The binder covered a mostly helical surface on a carrier domain-containing protein from Streptomyces, where exposed leucine, valine, tyrosine and methionine side chains lay among acidic residues. The structures and binding effects described here, however plausible, were computed rather than measured.

Target sequence: MYEVLKGILVDDLQMREEDVVPTAGREEVGLDSLTAVELADLLHNRLGIEIHDYELMDAATVADVARLVEERLPRAEVEAAKGHP

Starting minibinder, 94 residues: SNGRLRLLRSQIIKLLKELKAVLLENGETKYARSIQLLILAAETRGLRDLPRIGKKILRAALKIKEKSGVDPAIVEKFRQKKKEKVDQVVEATQ

Structure prediction before any mutation:
Amino acid sequence: MYEVLKGILVDDLQMREEDVVPTAGREEVGLDSLTAVELADLLHNRLGIEIHDYELMDAATVADVARLVEERLPRAEVEAAKGHP
Amino acid sequence: SNGRLRLLRSQIIKLLKELKAVLLENGETKYARSIQLLILAAETRGLRDLPRIGKKILRAALKIKEKSGVDPAIVEKFRQKKKEKVDQVVEATQ
């Protein structure tokens, strides 16, 4: 899941690949209020999950965002991601 | 100039506050919180980037308005005001 999230952050939100690491904070990657709204929309459209932008703003790190995404994924999709490396 | 950019920021924030109020009146509290994040973006992003980020902010606000299902006439008025403010900024910077 982290790698899927990183791809969205880099490719769709134009964050620098080198800045996107699990321990990076919001400011370090440029995840601010605008990009949080954009990311919530992207996560809904790409993955079909419901995460509100204010929840993304409350995340301390990229790893915390990835955890939120994993919590909201459909169970079958999470199992497929782990079982098919 | 910085004065014109500050006016643009004020006008963007005013439009967003109007949309937030409409969303709250229609019981769309989650979408209203999303608009509050866009207001924060307008307040905190640098003035140099404001013409570019202002367009992104207003586009995001329009998407929220459309998702919320508020009156289509309100959506069209918002779109018209967005276009007018962008045009004013372009004229001012020539």
């Amino acid at each position: 899941m982290y790698e899927v999230l990183k791809g969205i952050l880099v490719d769709d939100l134009q964050m620098r690949e080198e800045d996107v690491v699990p321990t990076a904070g919001r400011e370090e990657v440029g995840l601010d209020s605008l990009t949080a709204v954009e990311l919530a929309d992207l996560l809904h459209n790409r993955l079909g999950i419901e995460i509100h932008d204010y929840e993304l703003m409350d995340a301390a790190t990229v790893a915390d965002v990835a955890r939120l995404v994993e919590e909201r994924l459909p169970r079958a999709e999470v199992e497929a991601a782990k079982g098919h490396p | 100039s910085n004065g014109r950019l500050r006016l643009l920021r004020s006008q963007i924030i005013k439009l967003l506050k109007e949309l937030k109020a409409v969303l709250l009146e229609n019981g769309e509290t989650k979408y209203a919180r999303s608009i509050q994040l866009l207001i924060l973006a307008a307040e905190t992003r640098g003035l140099r980037d404001l013409p570019r980020i202002g367009k992104k902010i207003l586009r995001a606000a329009l998407k929220i308005k459309e998702k919320s299902g508020v009156d289509p006439a309100i959506v069209e008025k918002f779109r018209q005001k967005k276009k007018e403010k962008v045009d004013q900024v372009v004229e001012a910077t020539q």

Two binder helices made most of the starting interface. Helix 2 lay across target S33, L34, V37 and the stretch from H52 to M57, while helix 3 met target L34, E38 and D41. Each trial was built on the current lead, initially this design, and compared with it.

The first trial, L38M/R45Y/I57L, changed three contacts. Binder L38 on helix 2 had rested against target V37, R45 in the following loop had paired with target D32, and I57 on helix 3 had touched target L34. Predicted affinity was far lower, and the variant could not be placed reliably on the target. Tyrosine cannot replace arginine in a salt bridge, which may have contributed, but the two packing changes could also have been responsible.

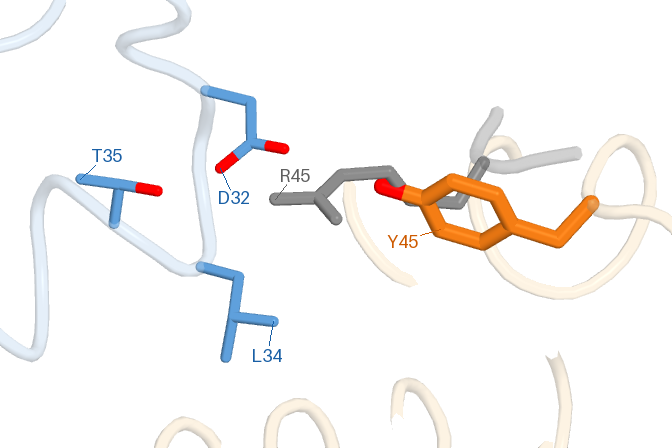
Binder R45Y is shown near target D32, L34 and T35, with the old side chain gray, the new one orange and target residues blue. Only one of the repeated predictions is pictured each time, with dashes for its possible hydrogen bonds; the text counts only contacts that most of the models share.

In L40D/R45Y/K63Y, the binder residues replaced were a helix 2 leucine that grazed target S33, the arginine paired with target D32, and a helix 3 lysine paired with target D41. This combination also had much lower predicted affinity, with no dependable binding mode. Removing two positive partners of an acidic surface was a plausible cause, although no mutation could be blamed individually.

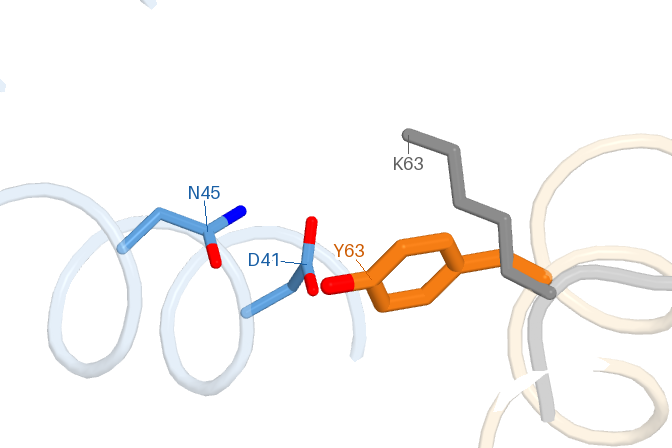
Binder K63Y is shown with target D41 and N45, with the variant overlaid on the earlier pose.

L37N changed the middle of helix 2, where the leucine had nestled among target S33, V37, D53, Y54 and M57. Predicted affinity fell. The asparagine kept the packing and backbone hydrogen bond to target S33 and formed a hydrogen bond to target D53, but the rest of the packing disappeared. A polar contact was apparently poor compensation for leaving this largely hydrophobic patch uncovered.

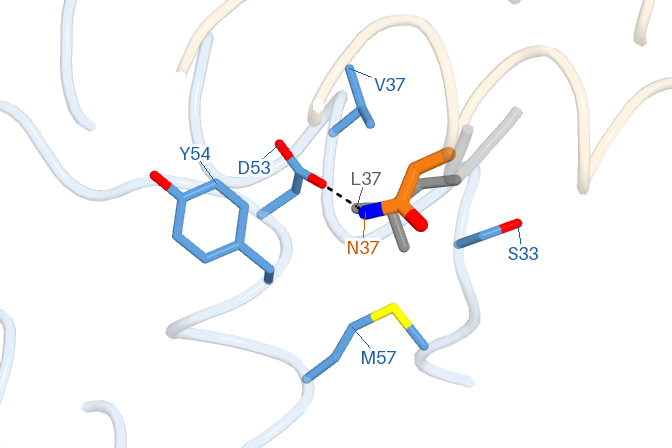
Binder L37N is shown among target S33, V37, D53, Y54 and M57.

L7E put a charge on binder helix 1, at a position with no lasting target contact. Predicted affinity was essentially unchanged, and the mutation was not kept. The glutamate did not engage the target either, which probably explained the indifference.

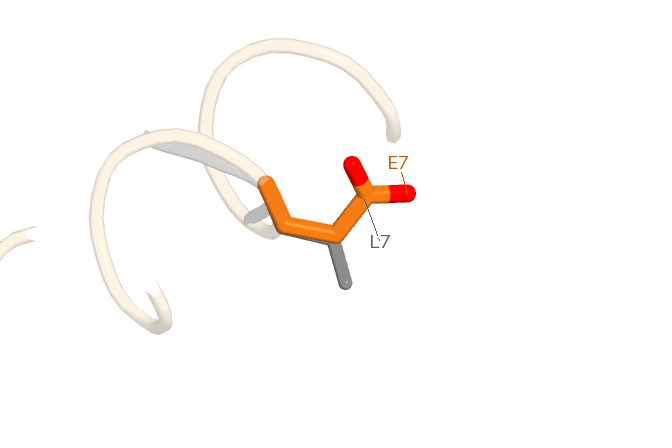
Binder L7E is shown with the old binder overlaid on the new pose and no target residue near enough to draw.

The next trial combined S34Y/A41S/K67W. On binder helix 2, S34 had hydrogen-bonded to target D53, and A41 had touched target L34 while making a backbone hydrogen bond with target S33. Binder K67 on helix 3 had paired with target D41. The variant came out far lower in predicted affinity, and no trustworthy complex emerged. Crowding by the tyrosine, added polarity beside target L34 and loss of the salt bridge were all possible causes.

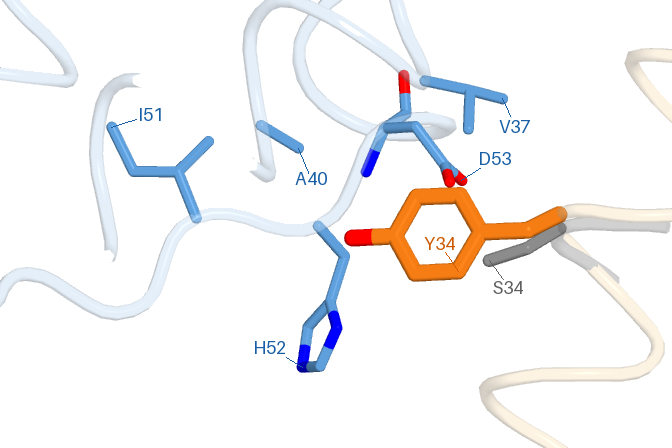
Binder S34Y is shown near target V37, H52 and D53, with the variant overlaid on the earlier pose.

S34T added only a methyl group to the binder serine that bonded to target D53. The result was lower predicted affinity. Threonine preserved the hydrogen bond and also packed against that aspartate, but elsewhere binder K56 lost its salt bridge to target E38. The extra bulk may have altered how the helices sat on the target.

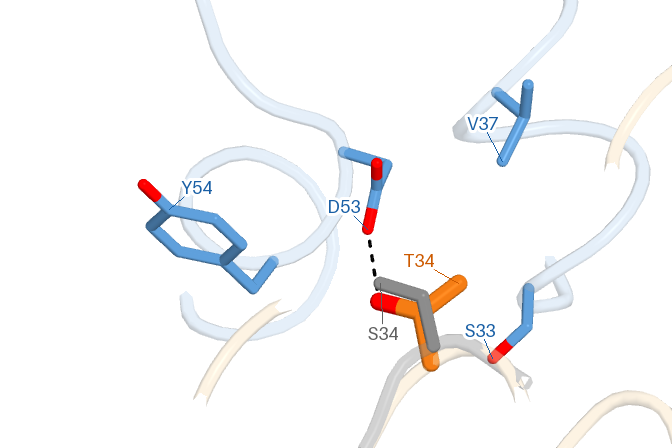
Binder S34T is shown with target S33, V37, D53 and Y54, with the old binder overlaid on the new pose.

L40D/K56Q/K82L spanned three binder helices. L40 had brushed target S33, K56 on helix 3 had touched target L34 and paired with target E38, and K82 on helix 4 had made no persistent contact. Predicted affinity was far higher, and this variant became the current lead, carrying all three mutations forward.

Binder D40 still only brushed target S33, Q56 lay against target V37 and E38, and L82 stayed out of the interface. The binder as a whole had shifted, however. Its K30 moved from target H52 to Y54, its R33 gained a salt bridge to target D58, and its R45 gained packing against target L34, while its L37 and A41 lost their backbone hydrogen bonds with target S33. The benefit probably came from this new seating, but which mutation produced it was unresolved.

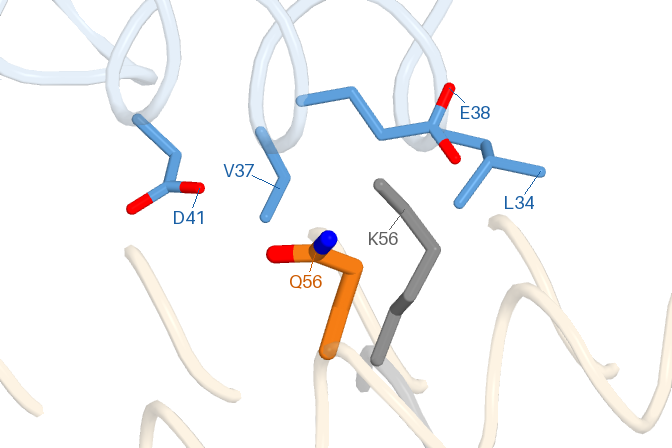
Binder K56Q is shown with target L34, V37, E38 and D41, with the old binder overlaid on the new pose.

On that background came R33L/L37R/I53W. Binder R33 had lain against target Y54 and paired with D58, binder L37 had filled the central patch, and binder I53 on helix 3 had touched target L34. Predicted affinity dropped sharply, leaving no well-defined placement. A charge in the hydrophobic center, a missing salt bridge and a bulky indole beside target L34 could each have been costly.

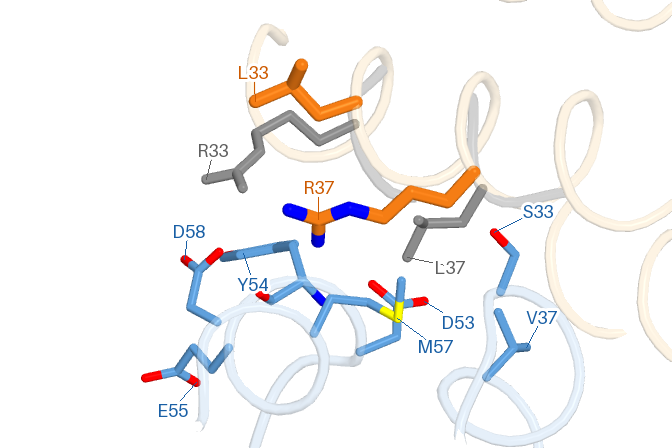
Binder L37R and R33L are shown near target V37, D53, Y54, M57 and D58, with the variant overlaid on the earlier pose.

K30V/S34K/R45M replaced the binder lysine touching target Y54, the serine bonded to target D53, and the arginine contacting target D32 and L34. Again predicted affinity was much lower, and the binding geometry was uncertain. Lysine might seem a good partner for target D53, but the threonine result had suggested little room there. Methionine also could not maintain the loop's salt bridge, so the cause remained ambiguous.

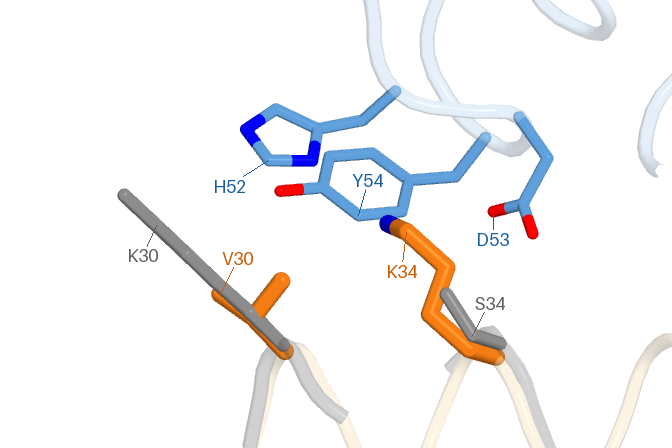
Binder S34K and K30V are shown with target H52, D53 and Y54, with the variant overlaid on the earlier pose.

R33L/L38M/D40S stayed within binder helix 2, where R33 had engaged target Y54 and D58, L38 had met target V37, and D40 had skimmed target S33. A large fall in predicted affinity followed, without a credible docked structure. R33L and L38M had each now appeared in two poor combinations, though never alone. Losing the arginine's pairing with target D58 was one reasonable explanation.

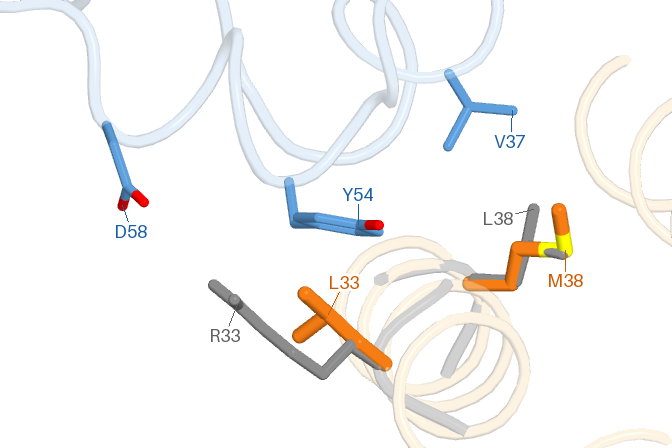
Binder R33L and L38M are shown with target V37, Y54 and D58, with the variant overlaid on the earlier pose.

L7E was then tried on the current lead, in which binder L7 still had no stable target contact. It left predicted affinity about where it had been, and leucine was retained. The glutamate again found no partner on the target, suggesting that this position mattered little in either seating.

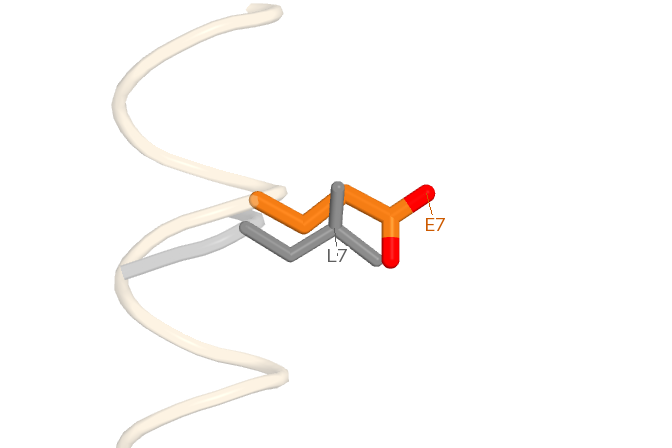
Binder L7E is shown with no target residue close enough to draw.

Q56W put a large aromatic on binder helix 3, in place of the glutamine lying against target V37 and E38. There was no appreciable change in predicted affinity, so glutamine stayed. Tryptophan kept both contacts, reached target D41 and hydrogen-bonded to target E38, but binder L37 lost contact with target V37. The local gains may have been offset by looser packing at the center.

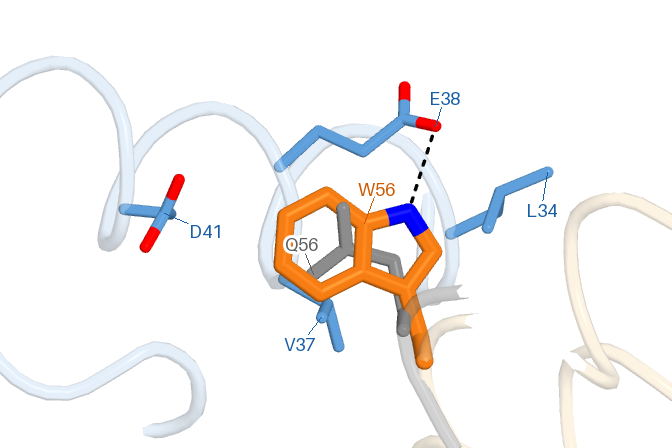
Binder Q56W is shown with target L34, V37, E38 and D41.

L37I exchanged the binder leucine amid target S33, V37, D53, Y54 and M57 for its isomer. Predicted affinity was far lower, and no reliable complex was available to inspect. Isoleucine is similarly hydrophobic but branches nearer the backbone, so the site probably depended on shape as well as nonpolar character.

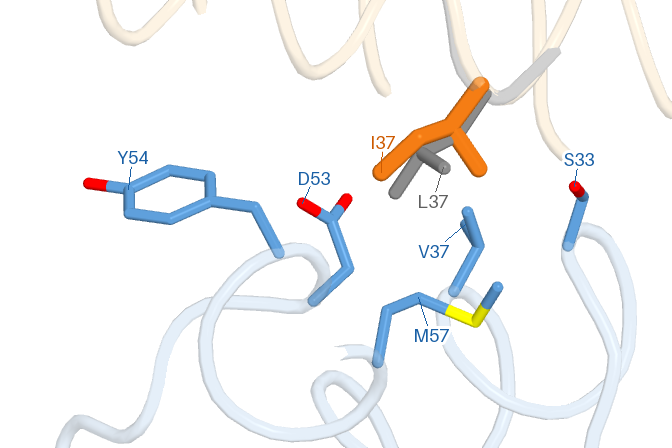
Binder L37I is shown among target S33, V37, D53, Y54 and M57, with the variant overlaid on the earlier pose.

L37F/R45K/Q56S changed that same binder leucine, the arginine beside target D32 and L34, and the glutamine against target V37 and E38. Together they lowered predicted affinity greatly. Yet binder F37 reached the same target residues as leucine and added a backbone hydrogen bond with target S33, while K45 preserved the arginine's contacts. Binder S56 only grazed the target, and binder R52 gained packing against target E38. Thinner packing at position 56 or an awkward fit of the ring may have mattered, but the contacts did not explain so large a loss.

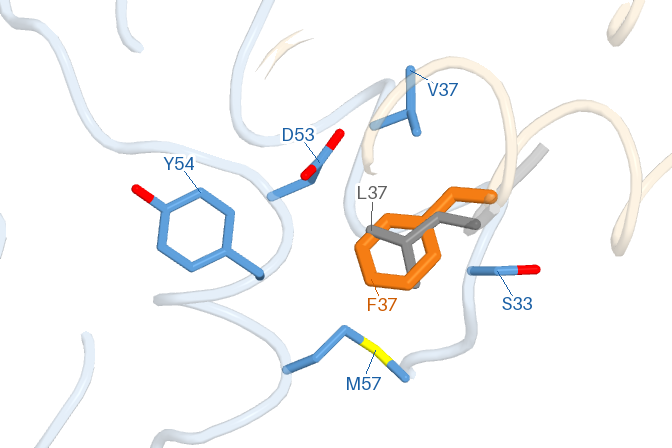
Binder L37F is shown among target S33, V37, D53, Y54 and M57.

A21E replaced an alanine on binder helix 1 that had no sustained contact with the target. Predicted affinity ended up far lower. The glutamate also stayed out of the interface, while binder L37 and A41 regained their backbone hydrogen bonds with target S33. Because those bonds belonged to the starting arrangement, the mutation may have disturbed the helical bundle and indirectly undone part of the new seating.

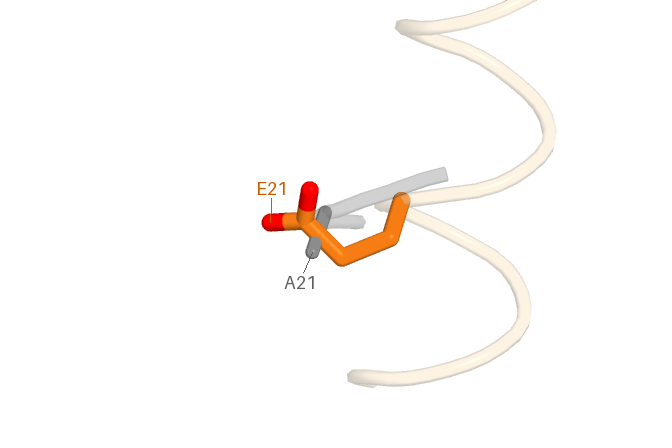
Binder A21E is shown with no target residue within drawing distance.

R59K swapped one positive side chain for another on binder helix 3, where arginine had both packed against target D41 and formed a salt bridge with it. Predicted affinity was higher, and the variant became the current lead. Lysine preserved both interactions, and binder K63 gained a salt bridge to target E50. The smaller charged group may have let the helix settle so that its neighbor could reach this additional acid.

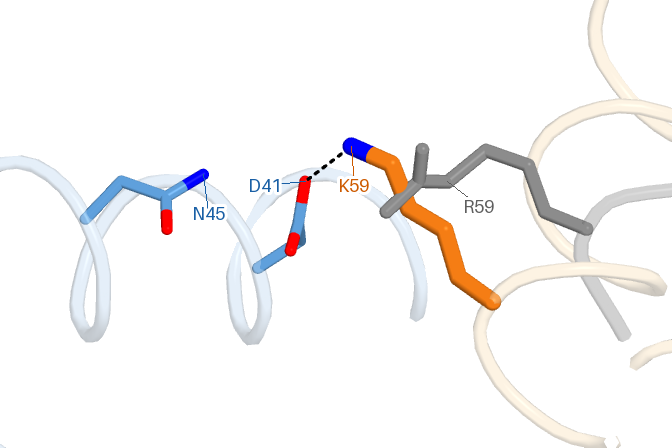
Binder R59K is shown with target D41 and N45.

The best design overall carried L40D/K56Q/R59K/K82L, with a confidently modelled interface and far higher predicted affinity than the start.

Final sequence: SNGRLRLLRSQIIKLLKELKAVLLENGETKYARSIQLLIDAAETRGLRDLPRIGKQILKAALKIKEKSGVDPAIVEKFRQKLKEKVDQVVEATQ

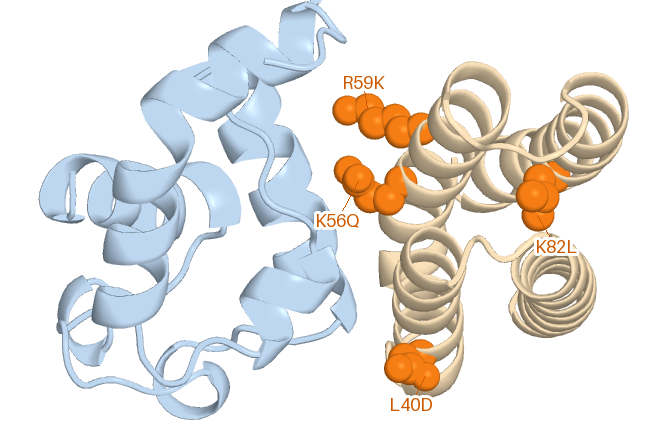
The whole final complex is shown with the target pale blue, the binder pale orange and side chains that differ from the start as orange spheres.

For this target, the predictions favored a closely fitted hydrophobic center. Binder position 37 did best with leucine against target V37, Y54 and M57, and position 34 with a small serine bonded to target D53. Binder L38, A41 and I53 completed the packing over target V37 and L34, although none was varied alone. Binder position 56 was more permissive, accepting glutamine or tryptophan.

Around that center, the predictions favored positive side chains facing the target's acids: binder R33 with target D58, R45 with target D32, R52 with target E38, K59 with target D41, and K63 with target E50. Lysine was preferred to arginine at binder position 59, and L40D/K56Q/K82L was supported only as a set. The binder changes they argued against were a polar or beta-branched residue at 37, extra bulk at 34, combinations that stripped the charge from R33 or R45, and glutamate at 21, even though that position lay outside the interface.